A tryptophan in a loop of plastocyanin from Rhodobacterales is the landmark of this binding site. Lysine and aspartate residues share its loop, and a neighboring β-strand offers backbone hydrogen bonds to the binder, a nanobody.

Target sequence: MFTRRNLLKTALMLPALSFLRPSAAEAAEHKVRMQSMRFSPVTLTIKAGDSVVFENRGPMEHTATAKDKSWDTGNLRKGKSATITFPNKGTFKYDCRWHSAMQGTIIVE

Starting nanobody: QLQLVESGGGLVQAGGSMRLSCAASRNTDGYRMGWHRQAPGKQRELVAAIFNVITLTADSVKGRFTISRDNTKNTVYLQMNSLKVEDTAVYYCAAEKRSSDLDYWGQGTQVTVSS

Modelled complex:
Amino acid sequence: MFTRRNLLKTALMLPALSFLRPSAAEAAEHKVRMQSMRFSPVTLTIKAGDSVVFENRGPMEHTATAKDKSWDTGNLRKGKSATITFPNKGTFKYDCRWHSAMQGTIIVE
Amino acid sequence: QLQLVESGGGLVQAGGSMRLSCAASRNTDGYRMGWHRQAPGKQRELVAAIFNVITLTADSVKGRFTISRDNTKNTVYLQMNSLKVEDTAVYYCAAEKRSSDLDYWGQGTQVTVSS
């Protein structure tokens, strides 16, 4: 026990470093659908470092464009997607450049 | 006047990697820096972009291409991995402001992916 205690504690500490901080090392991917002149979900909460895939499932072209201009998918035709990665906390209201009634919010915690 | 100069293009085998560089003549604060590409007979498309620390990646290159920025060198990079023949295009660097028509473009660099 004591002879290998340093190796076991070191091995537990070394492999457990990945176990001690598992959630902070893992980024998730979320989806927002653009269909029926809406973003679904309208409000999405994610963690810092996560990404959001914006997917146009409708027949009309759409954008997802941050109101503070910090990001913009550009024009997405039917069936097209773009991925935005949010490294830092913040709240990002956005809309479609072509359809001002299409509104959404990304909350990064 | 902002000038953009791309470098790093060339011939590469499918499955290979290549890094493109876009050197700006001055600070690019307030601009979205982006890489666009145009294949023969196709419309120019946005591939990746960065504004501050927020990045955009097009679906067609997700997981394979990564945009990054070195502000000390006024340079933006596009790391292209797992290249496919379909990635063959002229790649353009752009500095874009959404609220203005004042976009700046590089001359482009050819990327050719052979099978």
């Amino acid at each position: 026990m004591f002879t290998r205690r340093n190796l076991l504690k070191t091995a537990l500490m070394l492999p457990a470093l990945s176990f001690l901080r598992p959630s902070a090392a893992e980024a998730a991917e979320h989806k927002v659908r653009m269909q029926s002149m809406r973003f679904s979900p309208v409000t999405l909460t994610i963690k810092a470092g996560d990404s959001v895939v914006f997917e146009n499932r409708g027949p009309m072209e759409h954008t997802a464009t941050a109101k503070d201009k910090s990001w913009d998918t550009g024009n997405l035709r039917k069936g097209k997607s773009a991925t935005i990665t949010f490294p830092n906390k913040g709240t990002f209201k956005y809309d479609c450049r072509w359809h001002s009634a299409m509104q959404g919010t990304i909350i990064v915690e | 006047q902002l000038q953009l100069v791309e470098s790093g293009g060339g011939l590469v085998q499918a499955g290979g990697s290549m890094r493109l560089s876009c050197a700006a003549s001055r600070n690019t604060d307030g601009y979205r820096m982006g890489w666009h590409r145009q294949a023969p007979g196709k419309q120019r498309e946005l591939v990746a972009a960065i504004f501050n620390v927020i990045t955009l990646t097009a679906d067609s290159v997700k997981g394979r291409f990564t945009i990054s920025r070195d502000n000390t060198k006024n340079t933006v990079y596009l790391q292209m991995n797992s290249l496919k023949v379909e990635d063959t295009a002229v790649y353009y660097c752009a500095a874009e402001k959404r609220s203005s028509d004042l976009d700046y473009w590089g001359q482009g660099t050819q990327v050719t992916v052979s099978s």

All structures and binding outcomes here come from computation, and none is measured. Residues are numbered sequentially along each chain, without an antibody numbering scheme.

At the start, the binder's CDR2 residues T55 and T57 pair backbone to backbone with target T85 and T83. CDR2 also meets the target's tryptophan, W71, while CDR1 and CDR3 reach the loop around it. Each candidate makes one substitution in the parent, the best design so far.

## Candidate 1: R98→S

Which word describes the predicted effect of R98→S on binding?

Result: Decline. In the parent, this CDR3 arginine lies against target T65 and K69 and forms a salt bridge with D72. Serine has neither its reach nor its charge, which may explain the loss, although the candidate cannot be placed reliably on the target.

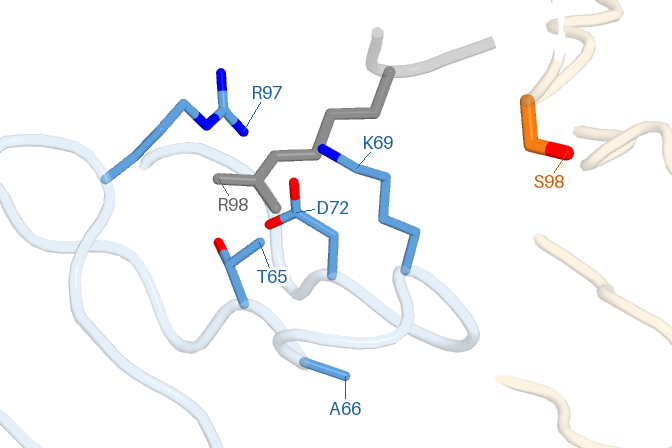
R98→S overlaid on the parent's pose, with the old side chain gray, the new one orange, and target residues including T65, K69 and D72 blue. These views use one predicted model apiece and draw its polar contacts as dashes; the text goes by what most predictions agree on, which may be fewer bonds.

## Candidate 2: I54→A

Does I54→A hurt or help predicted binding?

Result: It hurts badly. The CDR2 isoleucine rests against the aromatic rings of target W71 and F92. No dependable pose emerges with alanine, whose single methyl group probably covers too little of this hydrophobic patch.

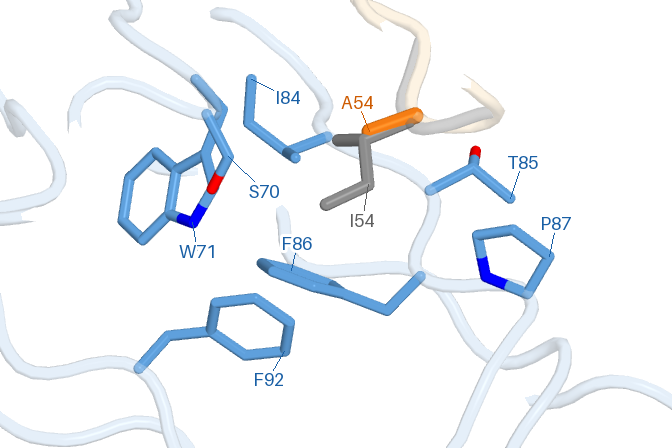
I54→A overlaid on the parent's pose, near target W71, F86 and F92.

## Candidate 3: I54→M

True or false: I54→M weakens predicted binding?

Result: True, it becomes weaker. Methionine is also hydrophobic, but the modelled complex is too uncertain to show whether it keeps the contacts with target W71 and F92. A flexible, unbranched chain may fit them less well than isoleucine does.

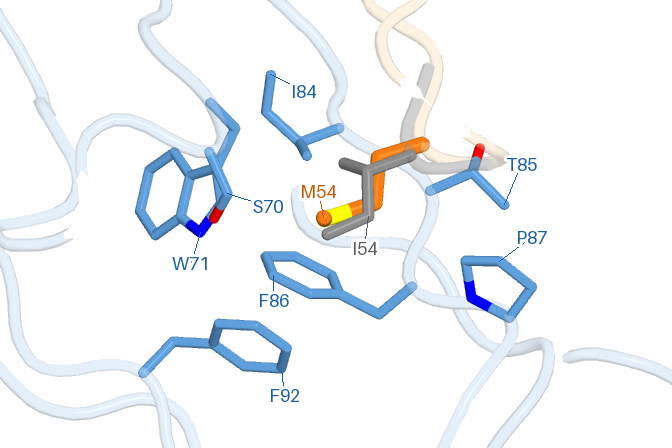
I54→M beside target W71, F86, P87 and F92.

## Candidate 4: L56→H

Could L56→H weaken the interaction?

Result: Yes, it is predicted to weaken it greatly. The CDR2 leucine touches target T73 and I84, and sits between the two binder residues that pair with the target strand. Histidine yields no trustworthy arrangement; its rigid, polar ring is plausibly hard to accommodate there.

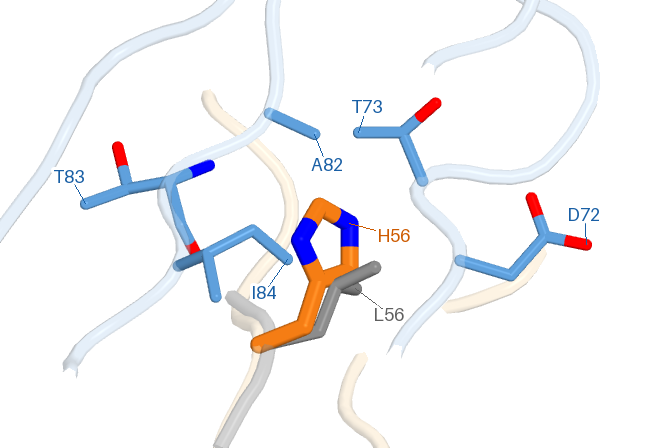
L56→H overlaid on the parent's pose, near target D72, T73 and I84.

## Candidate 5: L56→V

What does L56→V do to computed binding?

Result: Improvement, and a large one. Valine keeps the contact with target I84 and gives up T73. Elsewhere, binder R32 moves its hydrogen bond from the backbone of target D72 to that of K69, and binder K62 gains one to target T83. The shorter, β-branched side chain suits a strand and may let the chains settle together better. This candidate becomes the parent.

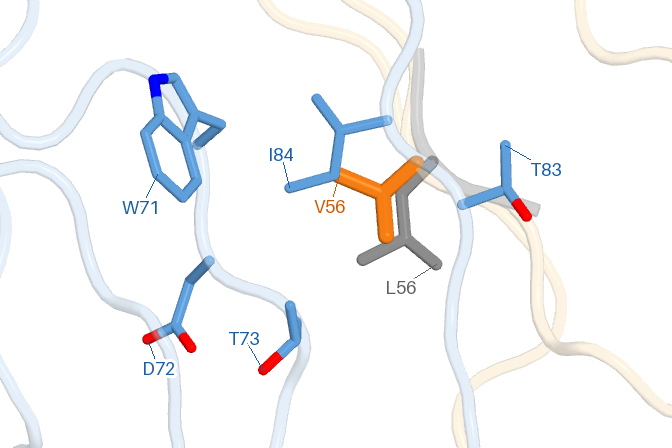
L56→V among target W71, D72, T73, T83 and I84.

## Candidate 6: V56→Q

Is V56→Q expected to help binding or hurt it?

Result: It hurts severely. Valine gives target I84 a compact, nonpolar partner, whereas glutamine leaves the binder's placement unresolved. Its longer chain and amide, which is costly to bury without hydrogen bonds, probably suit this spot poorly.

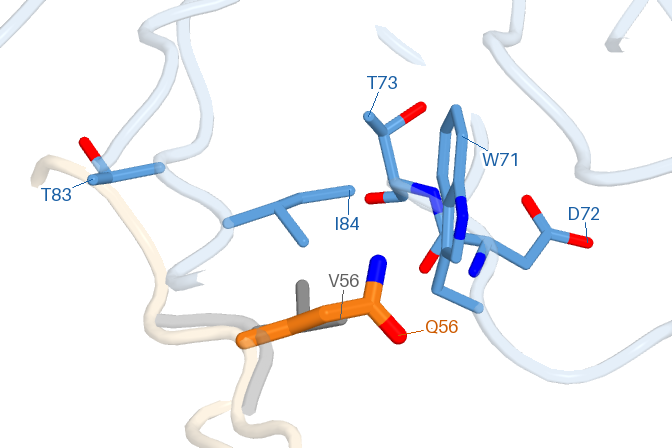
V56→Q overlaid on the parent's pose, near target D72, T73 and I84.

## Candidate 7: R98→V

True or false: R98→V makes the nanobody a weaker binder?

Result: False, it is predicted to become stronger. In this parent, R98 only leans on target K69 and no longer has its starting salt bridge with D72. Valine preserves the K69 contact, perhaps meeting the lysine's hydrocarbon stem without bringing a second positive charge close. V98 joins V56 in the parent.

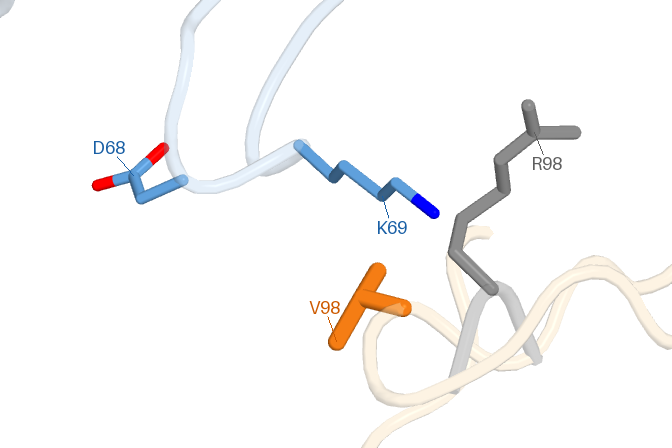
R98→V next to target D68 and K69.

## Candidate 8: I54→Y

Could I54→Y loosen the hold on the target?

Result: Yes, the computed loss is large. Tyrosine retains target W71 and F92 and adds S70 and P87, while binder V56 picks up target T73. More contacts need not mean a better fit: the ring's bulk or its hydroxyl may cost more than they return.

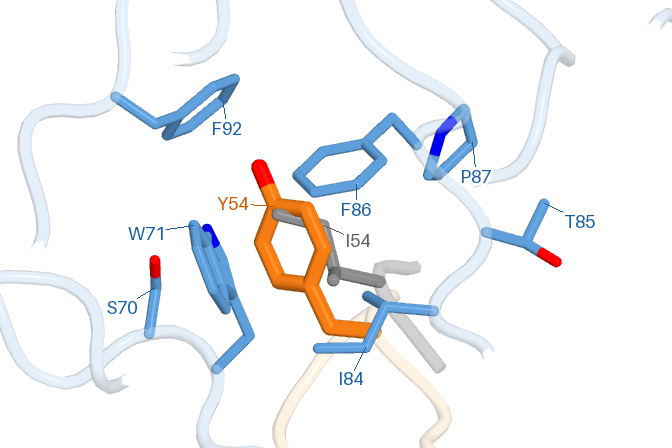
I54→Y with target S70, W71, P87 and F92.

## Candidate 9: V98→Y

Which word sums up the modelled effect of V98→Y on binding?

Result: Decline, and a steep one. Both side chains lie against target K69, so the contacts do not explain the difference. The parent keeps valine.

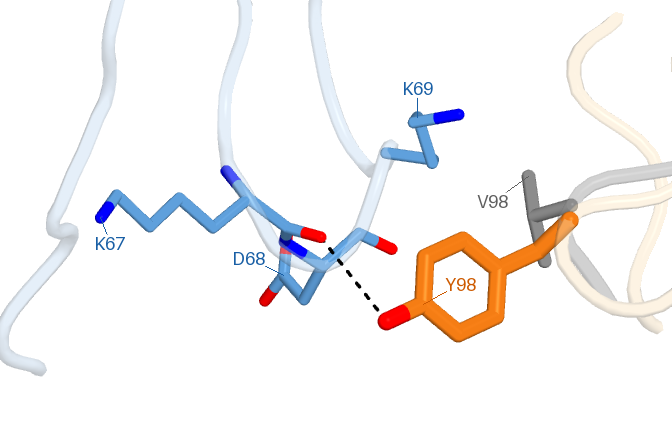
V98→Y beside target K67, D68 and K69.

## Candidate 10: V56→S

Does V56→S hurt or help modelled binding?

Result: It hurts. In the current parent, valine touches target D72 and I84. Serine exchanges that packing for a hydrogen bond to the D72 backbone, which apparently does not repay the lost nonpolar contact.

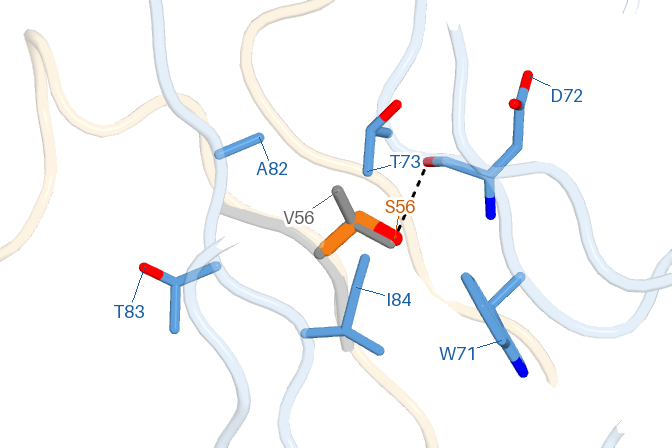
V56→S near target D72, T73 and I84.

## Candidate 11: R32→S

True or false: R32→S lowers predicted affinity?

Result: True, and by a wide margin. The CDR1 arginine donates a hydrogen bond to the backbone of target K69. Serine is probably too short to span that distance, though the candidate has no reliable pose to confirm this.

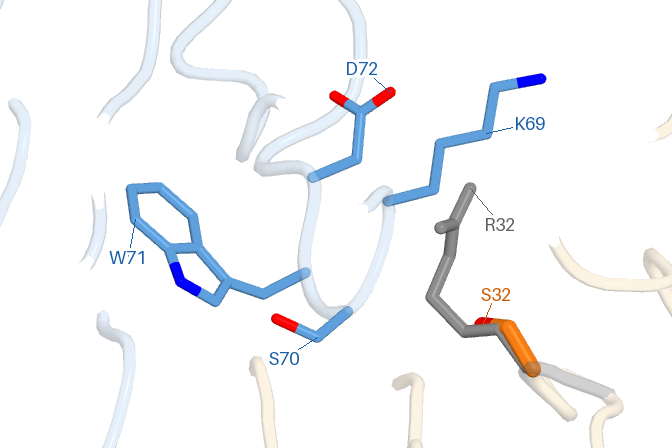
R32→S overlaid on the parent's pose, by target K69, S70, W71 and D72.

## Candidate 12: R32→W

Might R32→W weaken the interaction?

Result: Yes, much weaker binding is expected. Tryptophan is large, yet it too gives no convincing complex. Size alone therefore seems insufficient, and reaching the target K69 backbone may take arginine's flexible chain tipped with hydrogen bond donors.

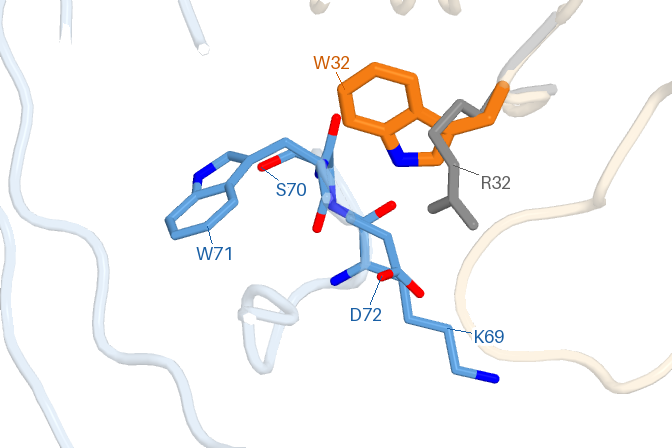
R32→W overlaid on the parent's pose, alongside the target loop from K69 to D72.

## Candidate 13: V53→G

How does V53→G affect predicted binding?

Result: Improvement. This CDR2 valine rests on target P87, while glycine only grazes T85 and P87. Reduced contact does not itself explain a gain, but glycine's backbone freedom may ease the turn leading into binder I54. G53 is carried forward with V56 and V98.

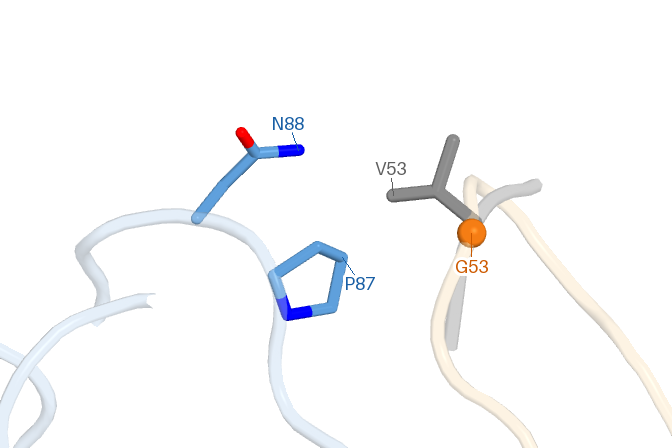
V53→G next to target P87 and N88.

## Candidate 14: I54→F

Does I54→F help or hurt computed binding?

Result: It hurts. Isoleucine now contacts target W71, F86 and F92. Phenylalanine keeps these and adds S70 and P87, but binder V56 loses touch with target D72. Since this ring has no hydroxyl and still falls short, shape is probably part of the problem for both aromatic substitutions.

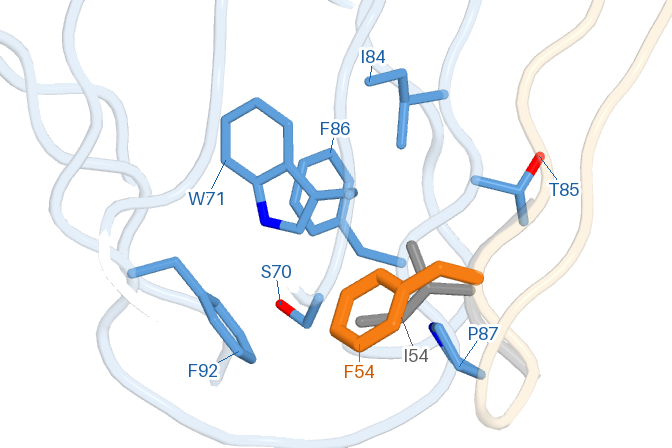
I54→F among target S70, W71, F86, P87 and F92.

## Candidate 15: S100→G

True or false: S100→G makes the nanobody a weaker binder?

Result: False; predicted binding barely shifts. The CDR3 serine only brushes target K69, and glycine makes a hydrogen bond to that residue through its own backbone. The new bond brings no clear advantage, so the parent keeps S100.

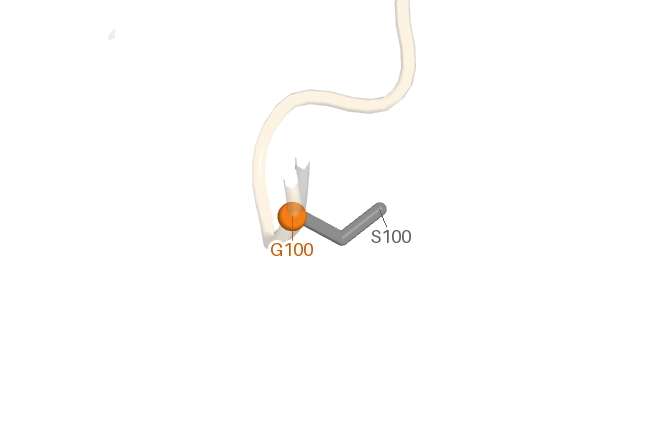
S100→G, with no target residue close enough to be drawn.

## Candidate 16: D101→E

Could D101→E weaken the interaction?

Result: Unlikely; it is predicted to stay similar. The CDR3 aspartate forms a salt bridge with target K69, whereas the longer glutamate finds no lasting partner. This suggests that the bridge contributes little, as is common for charge pairs exposed to water. D101 stays.

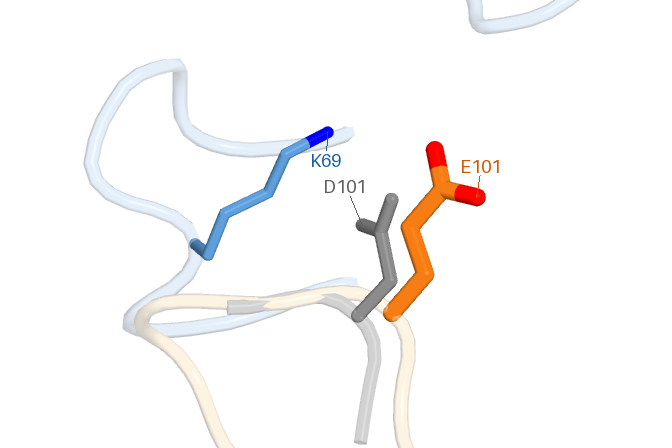
D101→E beside target K69.

## What the target wants from a binder

The best design in the series combines V53→G, L56→V and R98→V. It has a confidently modelled interface and is predicted to bind far better than the start.

Final nanobody: QLQLVESGGGLVQAGGSMRLSCAASRNTDGYRMGWHRQAPGKQRELVAAIFNGITVTADSVKGRFTISRDNTKNTVYLQMNSLKVEDTAVYYCAAEKVSSDLDYWGQGTQVTVSS

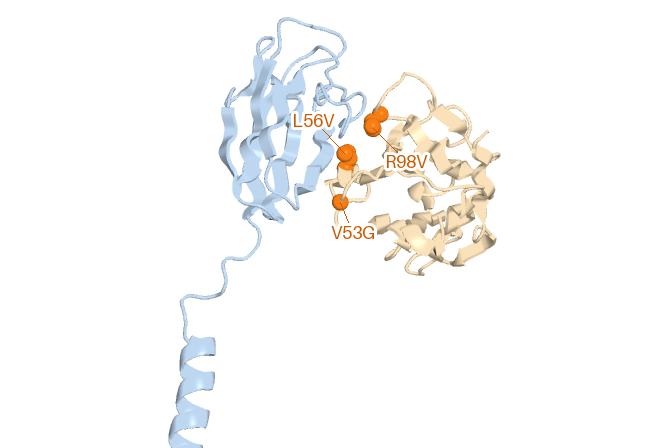
The final complex, with the target pale blue, the binder pale orange, and the side chains that differ from the start as orange spheres.

The predictions favor a binder that pairs with the target's strand, joining the backbones of binder T55, T57 and D59 to target T85, T83 and S81. Framework K62 supports this pairing with a salt bridge to target E29 and a hydrogen bond to T83, and binder F51 rests on target S70. No candidate varies these binder positions, so their importance is inferred from the structure alone.

In CDR2, the predictions favor branched, nonpolar side chains of closely matched size. Isoleucine at 54 covers target W71, F86 and F92, and outranks alanine, methionine, phenylalanine and tyrosine. Valine at 56 meets target D72, T73 and I84, where the larger leucine and the polar histidine, glutamine and serine all fare worse. At 53, glycine is preferred to valine.

Facing target K69, they favor arginine at binder position 32 for its hydrogen bond to the backbone, and a compact valine at 98, while positions 100 and 101 tolerate the small changes tried. They argue against serine or a large aromatic ring at either 32 or 98, and against adding bulk merely to touch more of the target.